# Designing a nanobody against a Bacillales helix-turn-helix protein

The target, a helix-turn-helix protein from Bacillales: MTRTADTPHVVERERKKRELSQEQMAEKLNITRQYYNQLVNYNRVPSVKLAKEIASELGLDWTIFFVDKVNTEATFEGEQS

The starting nanobody, numbered sequentially along its chain: DVQLVESGGGLVQPGGSLRLSCAASGDTSSIVANGWYRQAPGKQRELVATIFKDGSTLYADSVKGRFTISRDNAKNTVYLQMNSLRPEDTAVYYCNAYSESSDYMSDEYWGQGTLVTVSS

A model of the two together, with the target as the first chain:
Amino acid sequence: MTRTADTPHVVERERKKRELSQEQMAEKLNITRQYYNQLVNYNRVPSVKLAKEIASELGLDWTIFFVDKVNTEATFEGEQS
Amino acid sequence: DVQLVESGGGLVQPGGSLRLSCAASGDTSSIVANGWYRQAPGKQRELVATIFKDGSTLYADSVKGRFTISRDNAKNTVYLQMNSLRPEDTAVYYCNAYSESSDYMSDEYWGQGTLVTVSS
Repeated sequence: MTRTADTPHVVERERKKRELSQEQMAEKLNITRQYYNQLVNYNRVPSVKLAKEIASELGLDWTIFFVDKVNTEATFEGEQS
Repeated sequence: DVQLVESGGGLVQPGGSLRLSCAASGDTSSIVANGWYRQAPGKQRELVATIFKDGSTLYADSVKGRFTISRDNAKNTVYLQMNSLRPEDTAVYYCNAYSESSDYMSDEYWGQGTLVTVSS
């Protein structure tokens, strides 16, 4: 997977919308500032459990954490078969 | 660790079909998501499809209705059925997997790729 620092992480976009520091956002998400930094710099991929917790706090679809950032505009739809 | 091996690529005429396979080995019990990506020469890699442990799926708009991702858990194998192929589908196709390594982290694994060429 190609990850680039040029592509803003979705959690960083949500932080900036809320006008929070990284420390404040990490506290809101109940993670350490260190883990927050690793997450938003694409150095860590969360577990499904943590992804769902973060997504719930921010009103996001948790599956976004498991998609290559370059294709974030791809249509997301759940399909059960 | 998880190892992924793609197969099933080849040369096919427009309108044809291929089925790609992604066989997983190693510590596969912790896999929570599998995906197919593709990269054409001179282009960025793009998502094709993802299937999650709960069975939900995602597809790129460009492949909806033509491609189907599926998983055989008994064989630890994920498939990409590609129908109605077009020259624009020509690319190296990569599978990936996300495997949980702790309560907080998942690790990402990639295969080496399989070439699909759609040409008359």

All structures and binding outcomes here are computed, not measured, and the outcomes reflect how a model scores the interface.

## D103N

Replacing Asp103 in the binder's CDR3 with asparagine leaves predicted binding unchanged. Both residues hydrogen-bond to target Ser47 through their backbone, so the side-chain charge probably matters little. The starting sequence remains the working design.

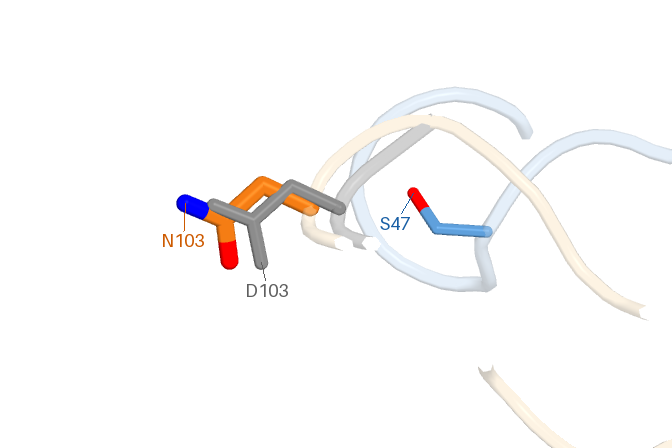
D103N beside target Ser47, with the old side chain in gray, the new one in orange and target residues in blue. These views use one predicted model apiece and draw its polar contacts as dashes; the text follows the consensus of the predictions, so the two can differ.

## G55F/Y104F

This pair, in CDR2 and CDR3 respectively, is predicted to be harmless but brings no gain, so it is not kept. Binder position 55 makes no lasting contact with either residue. Phe104 gives up the tyrosine's packing against target Leu50 but retains the backbone hydrogen bonds to target Tyr35 and Ser47, which need no ring hydroxyl.

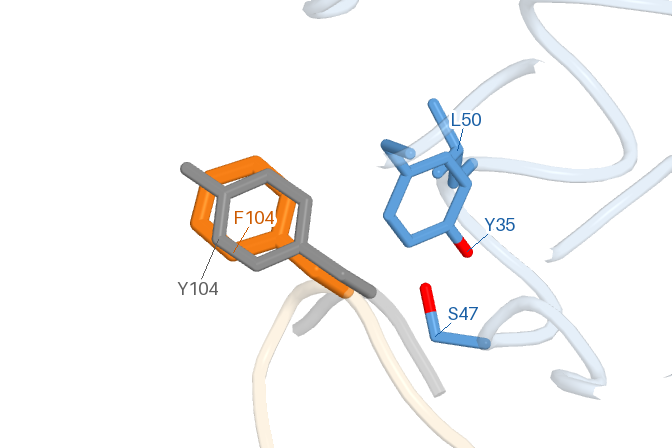
Y104F with target Tyr35, Ser47 and Leu50.

## M105E/S106A

These neighboring CDR3 replacements are expected to enhance affinity. The binder's Met105 only rested against target Arg44, whereas Glu105 also forms a salt bridge with it. Ala106 loses the serine's hydrogen bond to the backbone of target Pro46, but still packs against target Val45 and pairs with its backbone.

The new charge pair is a plausible source of the gain, although the two replacements are not tested separately. Both enter the working design.

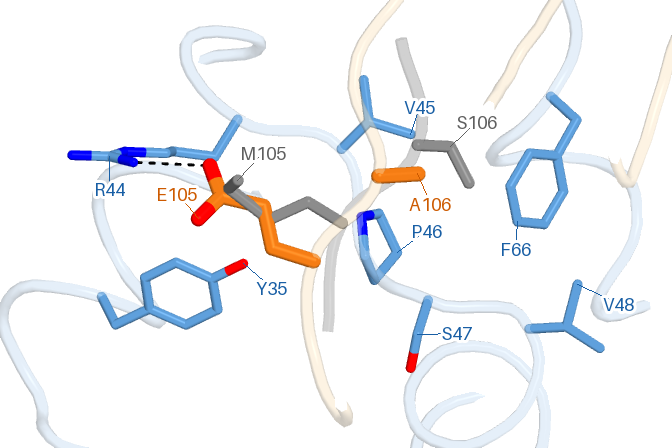
M105E/S106A with target residues including Arg44, Val45 and Pro46.

## F52L/E105Y

Predicted binding is reduced with these CDR2 and CDR3 replacements, and neither is kept. The binder's Phe52 spans target Trp62, Thr63 and Phe66, while the smaller leucine reaches only Thr63. Tyr105 lies against target Tyr35 and Arg44 but cannot form the salt bridge. Either loss could be responsible, and new contacts from binder Val32 and Ala33 to target Phe66 evidently do not compensate.

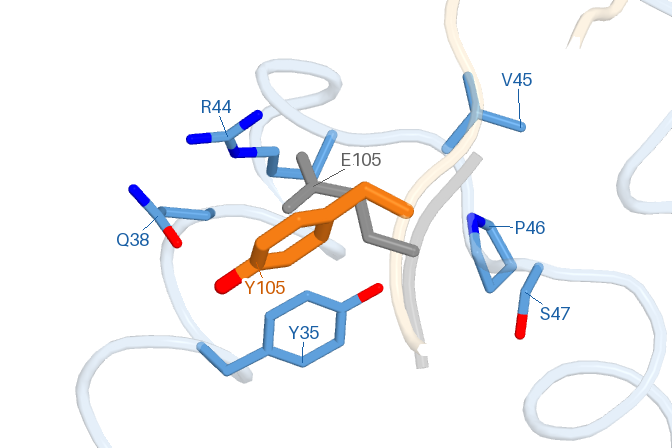
E105Y with target residues including Tyr35 and Arg44.

## A106V

The predicted effect of this single CDR3 replacement is strongly negative, and Ala106 stays. The alanine sits against target Val45, held by a hydrogen bond between the two backbones. With valine, the model cannot place the binder reliably, so there are no new contacts to read. A branched side chain may be too bulky where the main chains approach so closely.

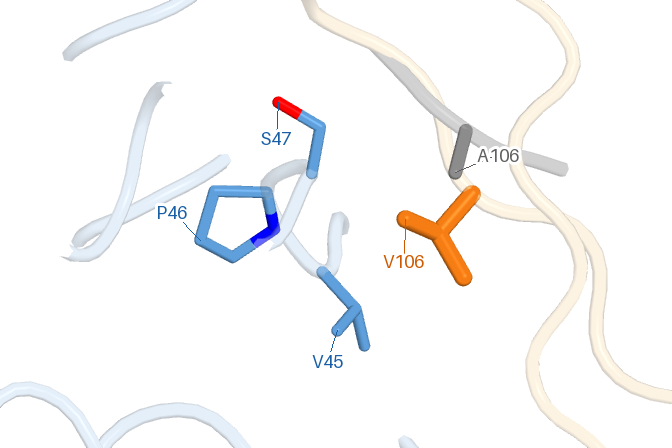
A106V with target Val45, Pro46 and Ser47.

## E100L/S102Y

This CDR3 variant is far inferior by the score and is dropped. In the working design, Glu100 packs against target Ser47 and hydrogen-bonds to the backbone of target Val48, while the binder's Ser102 just grazes Ser47. The variant yields no trustworthy binding arrangement. Leucine cannot make the glutamate's hydrogen bond, and tyrosine adds considerable bulk, so either might be the cause.

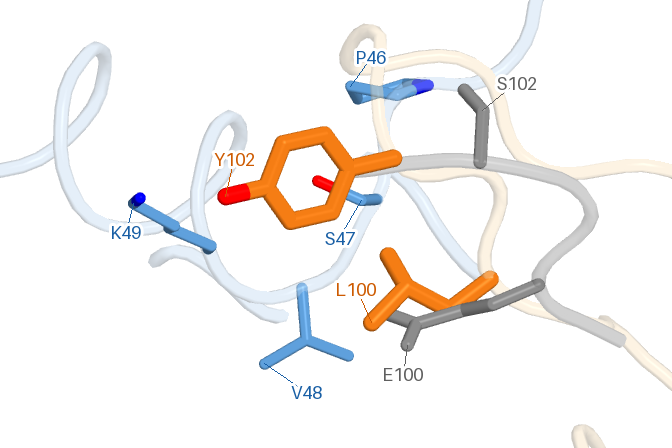
E100L/S102Y laid onto the earlier design's pose, with target Pro46, Ser47, Val48 and Lys49.

## A33I

Isoleucine at CDR1 position 33 is predicted to be helpful. The binder's alanine hardly reached target Phe66, whereas the larger nonpolar side chain packs against that ring. The binder also shifts, losing the packing of its Phe52 on target Phe66 and of its Ala106 on target Val45. Covering the aromatic ring from CDR1 appears to be worth that trade, and Ile33 joins the working design.

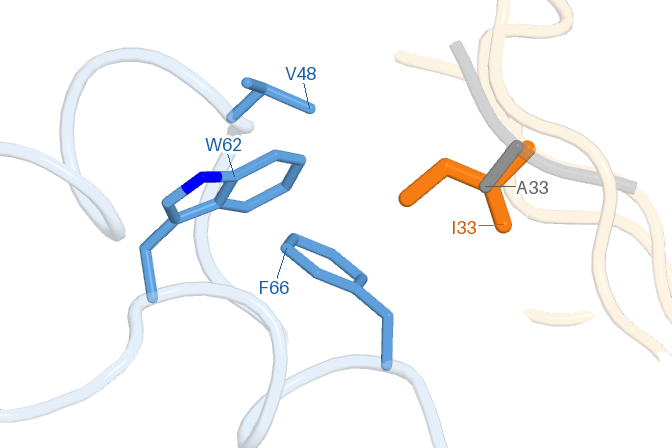
A33I with target Val48, Trp62 and Phe66.

## S101A/E108P

Predicted binding falls sharply with these two CDR3 replacements, which are not carried forward. Neither binder residue has a lasting target contact in the working design, although Glu108 formed a salt bridge with target Arg3 at the start. The variant cannot be placed with confidence, and lost contacts do not explain why. Proline restricts the backbone and may distort the loop, but the alanine could also contribute.

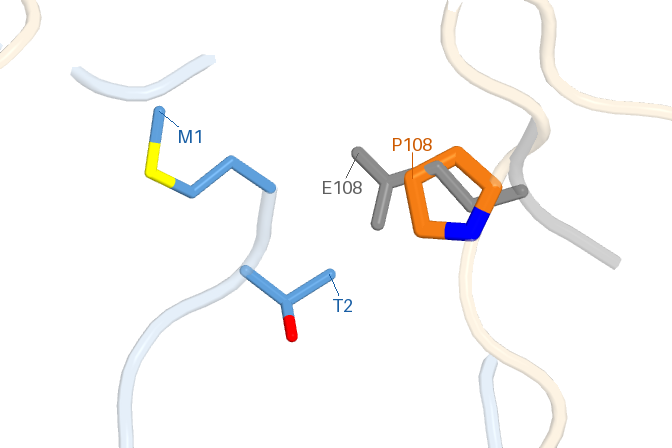
E108P laid onto the earlier design's pose, with target Met1 and Thr2.

## E100D

Shortening this CDR3 side chain by one carbon is expected to reduce affinity greatly, so Glu100 stays. The aspartate still packs against target Ser47 and hydrogen-bonds to the backbone of target Val48. Elsewhere, the binder's framework Tyr37 loses its hydrogen bond to the backbone of target Asp68.

Reaching the same partner with a shorter side chain may strain the rest of the interface, though the contacts hardly account for so large a drop.

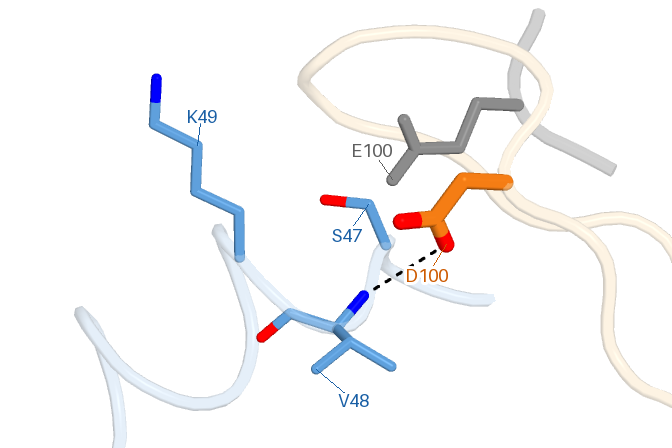
E100D with target Ser47, Val48 and Lys49.

## A106M/E108L

Together, these CDR3 replacements are predicted to be very harmful, and the working design stands. Met106 keeps the backbone bond to target Val45 and adds packing against target Pro46, Ser47 and Phe66. Position 108 has no steady partner before or after.

The binder shifts, however. Its Arg45 reaches target Thr2, but its Val32 leaves target Val48, and its Glu100 loses both Ser47 and Val48. Like the valine result, this suggests that a larger residue at 106 disturbs the fit, even when it gains contacts of its own.

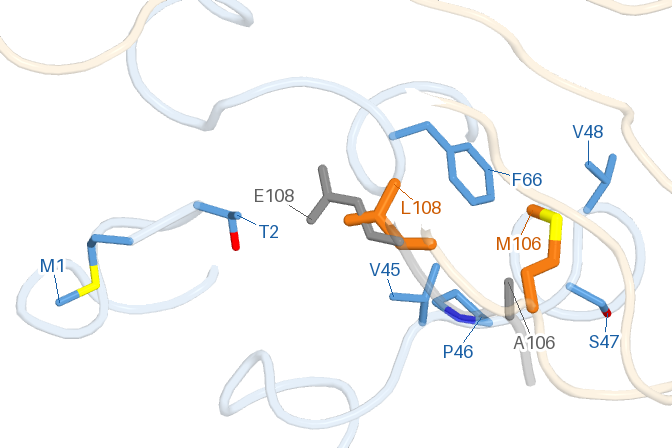
A106M/E108L with target residues including Val45, Pro46, Ser47, Val48 and Phe66.

## F52L/L58E

The predicted effect of this CDR2 pair is negative, and it is set aside. The binder's Phe52 touches target Trp62 and Thr63, while leucine retains only Trp62. Glu58 loses the faint contact that Leu58 had with target Val67. Binder Ile33 gains Trp62, and binder Tyr98 gains a hydrogen bond to the backbone of target Phe66, without making up the difference.

Both variants carrying Leu52 fare worse, which hints that the aromatic ring matters, although neither isolates it.

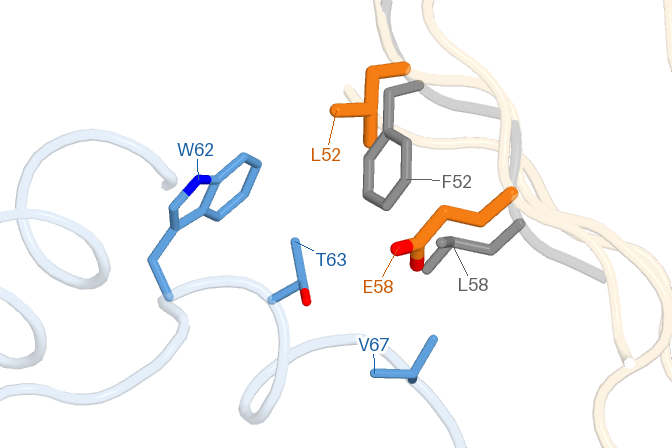
F52L/L58E with target Trp62, Thr63 and Val67.

## Y104H

Histidine at CDR3 position 104 is about level with tyrosine by the score, and Tyr104 is retained. The smaller ring stops packing against target Tyr35, but keeps target Ile31 and Leu50 and the backbone hydrogen bonds to Tyr35 and Ser47. Together with the phenylalanine variant, this suggests that several rings serve equally well while those bonds persist.

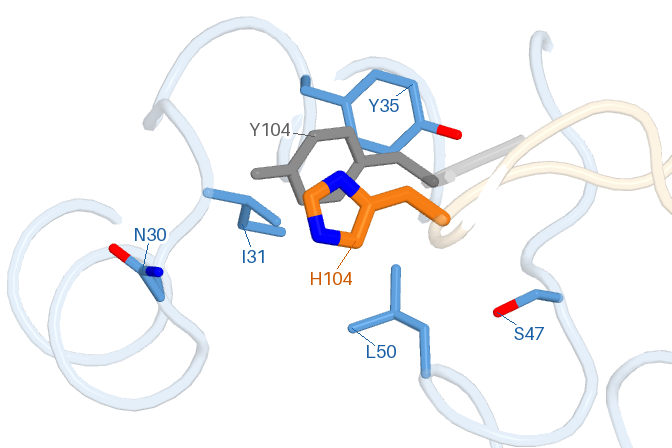
Y104H with target residues including Ile31, Tyr35, Ser47 and Leu50.

## L58M/E108V

No clear effect on binding is predicted for these CDR2 and CDR3 replacements, and neither is adopted. The binder's Met58 packs against target Thr63 and Val67, where leucine only brushed Val67. Val108, like the glutamate, has no persistent target contact. Extra packing does not necessarily improve the prediction.

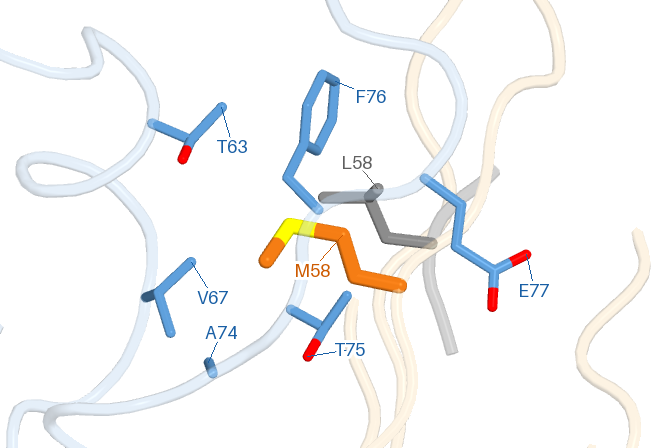
L58M with target residues including Thr63 and Val67.

## S102H/E105W

This CDR3 variant is inferior by the score and is not kept. His102 loses the serine's marginal contact with target Ser47. Trp105 spreads over target Tyr35, Gln38, Arg44 and Val45, but forfeits the glutamate's salt bridge to Arg44. Meanwhile, binder Glu100 gains packing on target Val48, and binder Tyr104 loses target Ile31. As with Tyr105, broad aromatic contact seems a poor substitute for the charge pair, though the histidine may share responsibility.

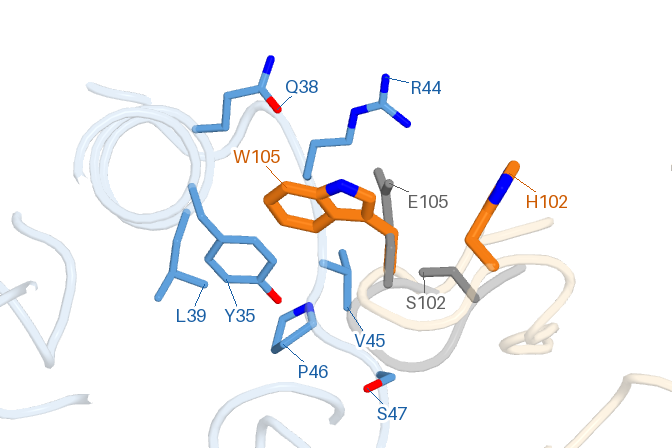
S102H/E105W with target residues including Tyr35, Gln38, Arg44, Val45 and Ser47.

## E105A/A106G

Trimming both CDR3 side chains has a large negative predicted effect, so the working design keeps them. The model finds no dependable placement for this variant. Alanine cannot reproduce Glu105's salt bridge to target Arg44 and offers little surface to target Tyr35. Glycine may also loosen the stretch of backbone that pairs with target Val45, but the two effects cannot be separated.

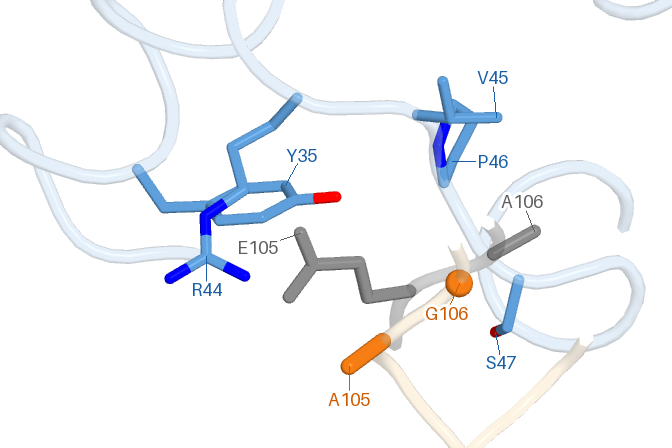
E105A/A106G with target residues including Tyr35, Arg44 and Val45.

## K53G/E108L

Predicted binding is improved by these CDR2 and CDR3 replacements, and both enter the working design. Neither position holds a steady target contact before or after. Instead, the binder shifts and engages the target's C-terminal segment: its Leu47 packs against target Thr72, its Phe52 reaches target Phe76, and its Thr57 forms a backbone hydrogen bond with target Glu77.

The benefit therefore looks indirect. Glycine may let CDR2 adopt a more suitable shape, but neither replacement is tested alone. Leu108 also appeared in the poor Met106 variant, which points further toward the methionine as the problem there.

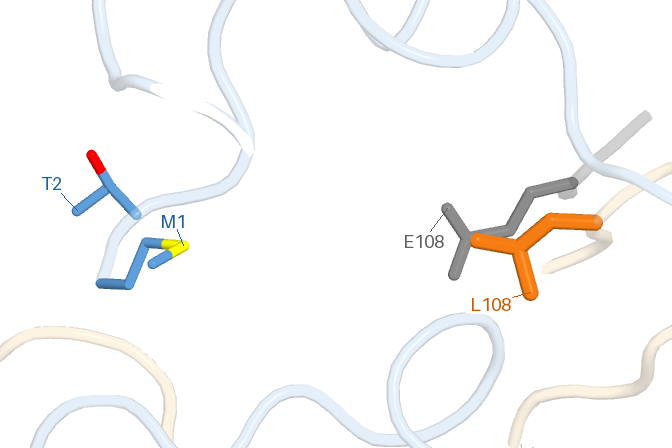
E108L with target Met1 and Thr2.

## T50S/F52N

These CDR2 replacements are expected to reduce affinity and are discarded. Serine lacks the methyl group of the binder's Thr50 and loses its contact with target Val67. Phe52 lies against target Trp62, Thr63, Val67 and Phe76, a largely nonpolar patch of which the small, polar asparagine touches only Trp62.

The binder moves, and its Tyr37 gains a hydrogen bond to the backbone of target Phe66. Its Gln44, Leu47 and Thr57 lose their links to target Asn71, Thr72 and Glu77, respectively. Nonpolar packing from CDR2 may help hold that segment in place.

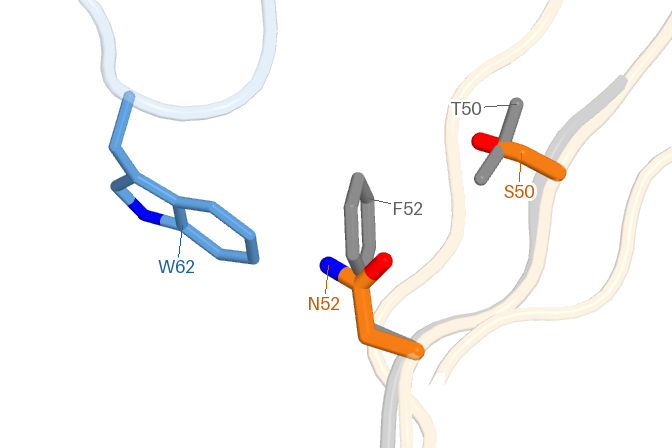
T50S/F52N with target Trp62, with the old binder laid onto the new pose.

## Y98L/E105Y

This CDR3 pair is predicted to be strongly harmful, and the working design is unchanged. Leu98 still packs against target Val45 and Phe66, as the tyrosine did. Tyr105 keeps target Tyr35 but loses the salt bridge to Arg44.

As the binder shifts, its Ile33 and Asp103 gain target Val48 and Lys49, while its framework Tyr37, Gln44 and Leu47 lose interactions with target Asp68, Asn71 and Thr72. The missing charge pair fits the earlier results at 105, although the smaller residue at 98 may also matter.

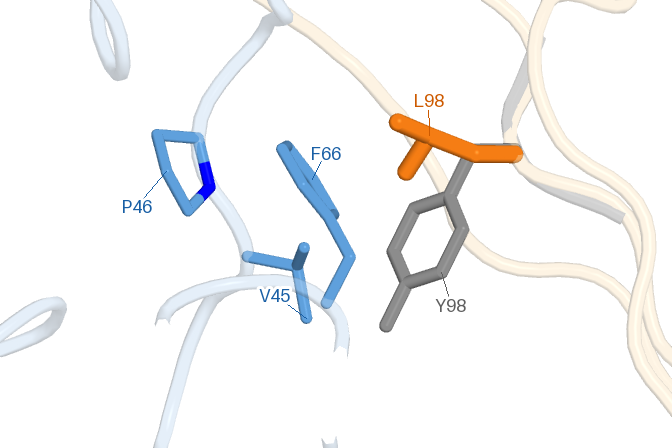
Y98L with target Val45, Pro46 and Phe66, with the old binder laid onto the new pose.

## The final design and what the target favors

The best design carries A33I/K53G/M105E/S106A/E108L. Its predicted binding is far better than that of the starting nanobody, and the modelled interface has moderate confidence.

Its sequence: DVQLVESGGGLVQPGGSLRLSCAASGDTSSIVINGWYRQAPGKQRELVATIFGDGSTLYADSVKGRFTISRDNAKNTVYLQMNSLRPEDTAVYYCNAYSESSDYEADLYWGQGTLVTVSS

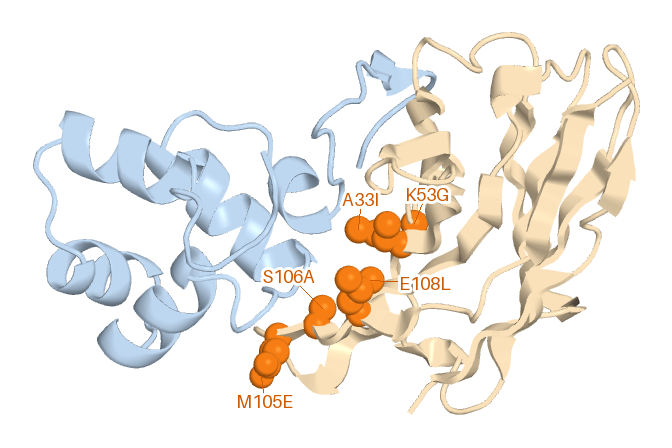
The final complex, with the target in pale blue, the binder in pale orange and the side chains that differ from the start as orange spheres.

The predictions favor a CDR3 fitted closely along target Arg44 to Val48. Binder positions 103, 104 and 106 supply backbone hydrogen bonds. Position 103 accepts aspartate or asparagine, and 104 accepts tyrosine, phenylalanine or histidine. Alanine suits 106, beside target Val45. Glutamate is preferred at 105, opposite target Arg44, and at 100, where even aspartate is a poor substitute.

Around target Trp62, Phe66, Val67 and Phe76, the predictions favor nonpolar packing from binder Ile33, Thr50, Phe52 and Tyr98. Only Ile33 has its benefit shown in isolation. With Gly53 and Leu108 present, CDR2 and the nearby framework also run along the target's C-terminal strand, where binder Thr57 and Tyr59 bond to the backbone of target Glu77 and Thr75, and binder Lys64 forms a salt bridge with Glu77.

The predictions argue against larger side chains at 106 and against shortening Glu100. On the evidence of paired replacements, they also disfavor a smaller residue at 52, loss of the acid at 105, and proline at 108.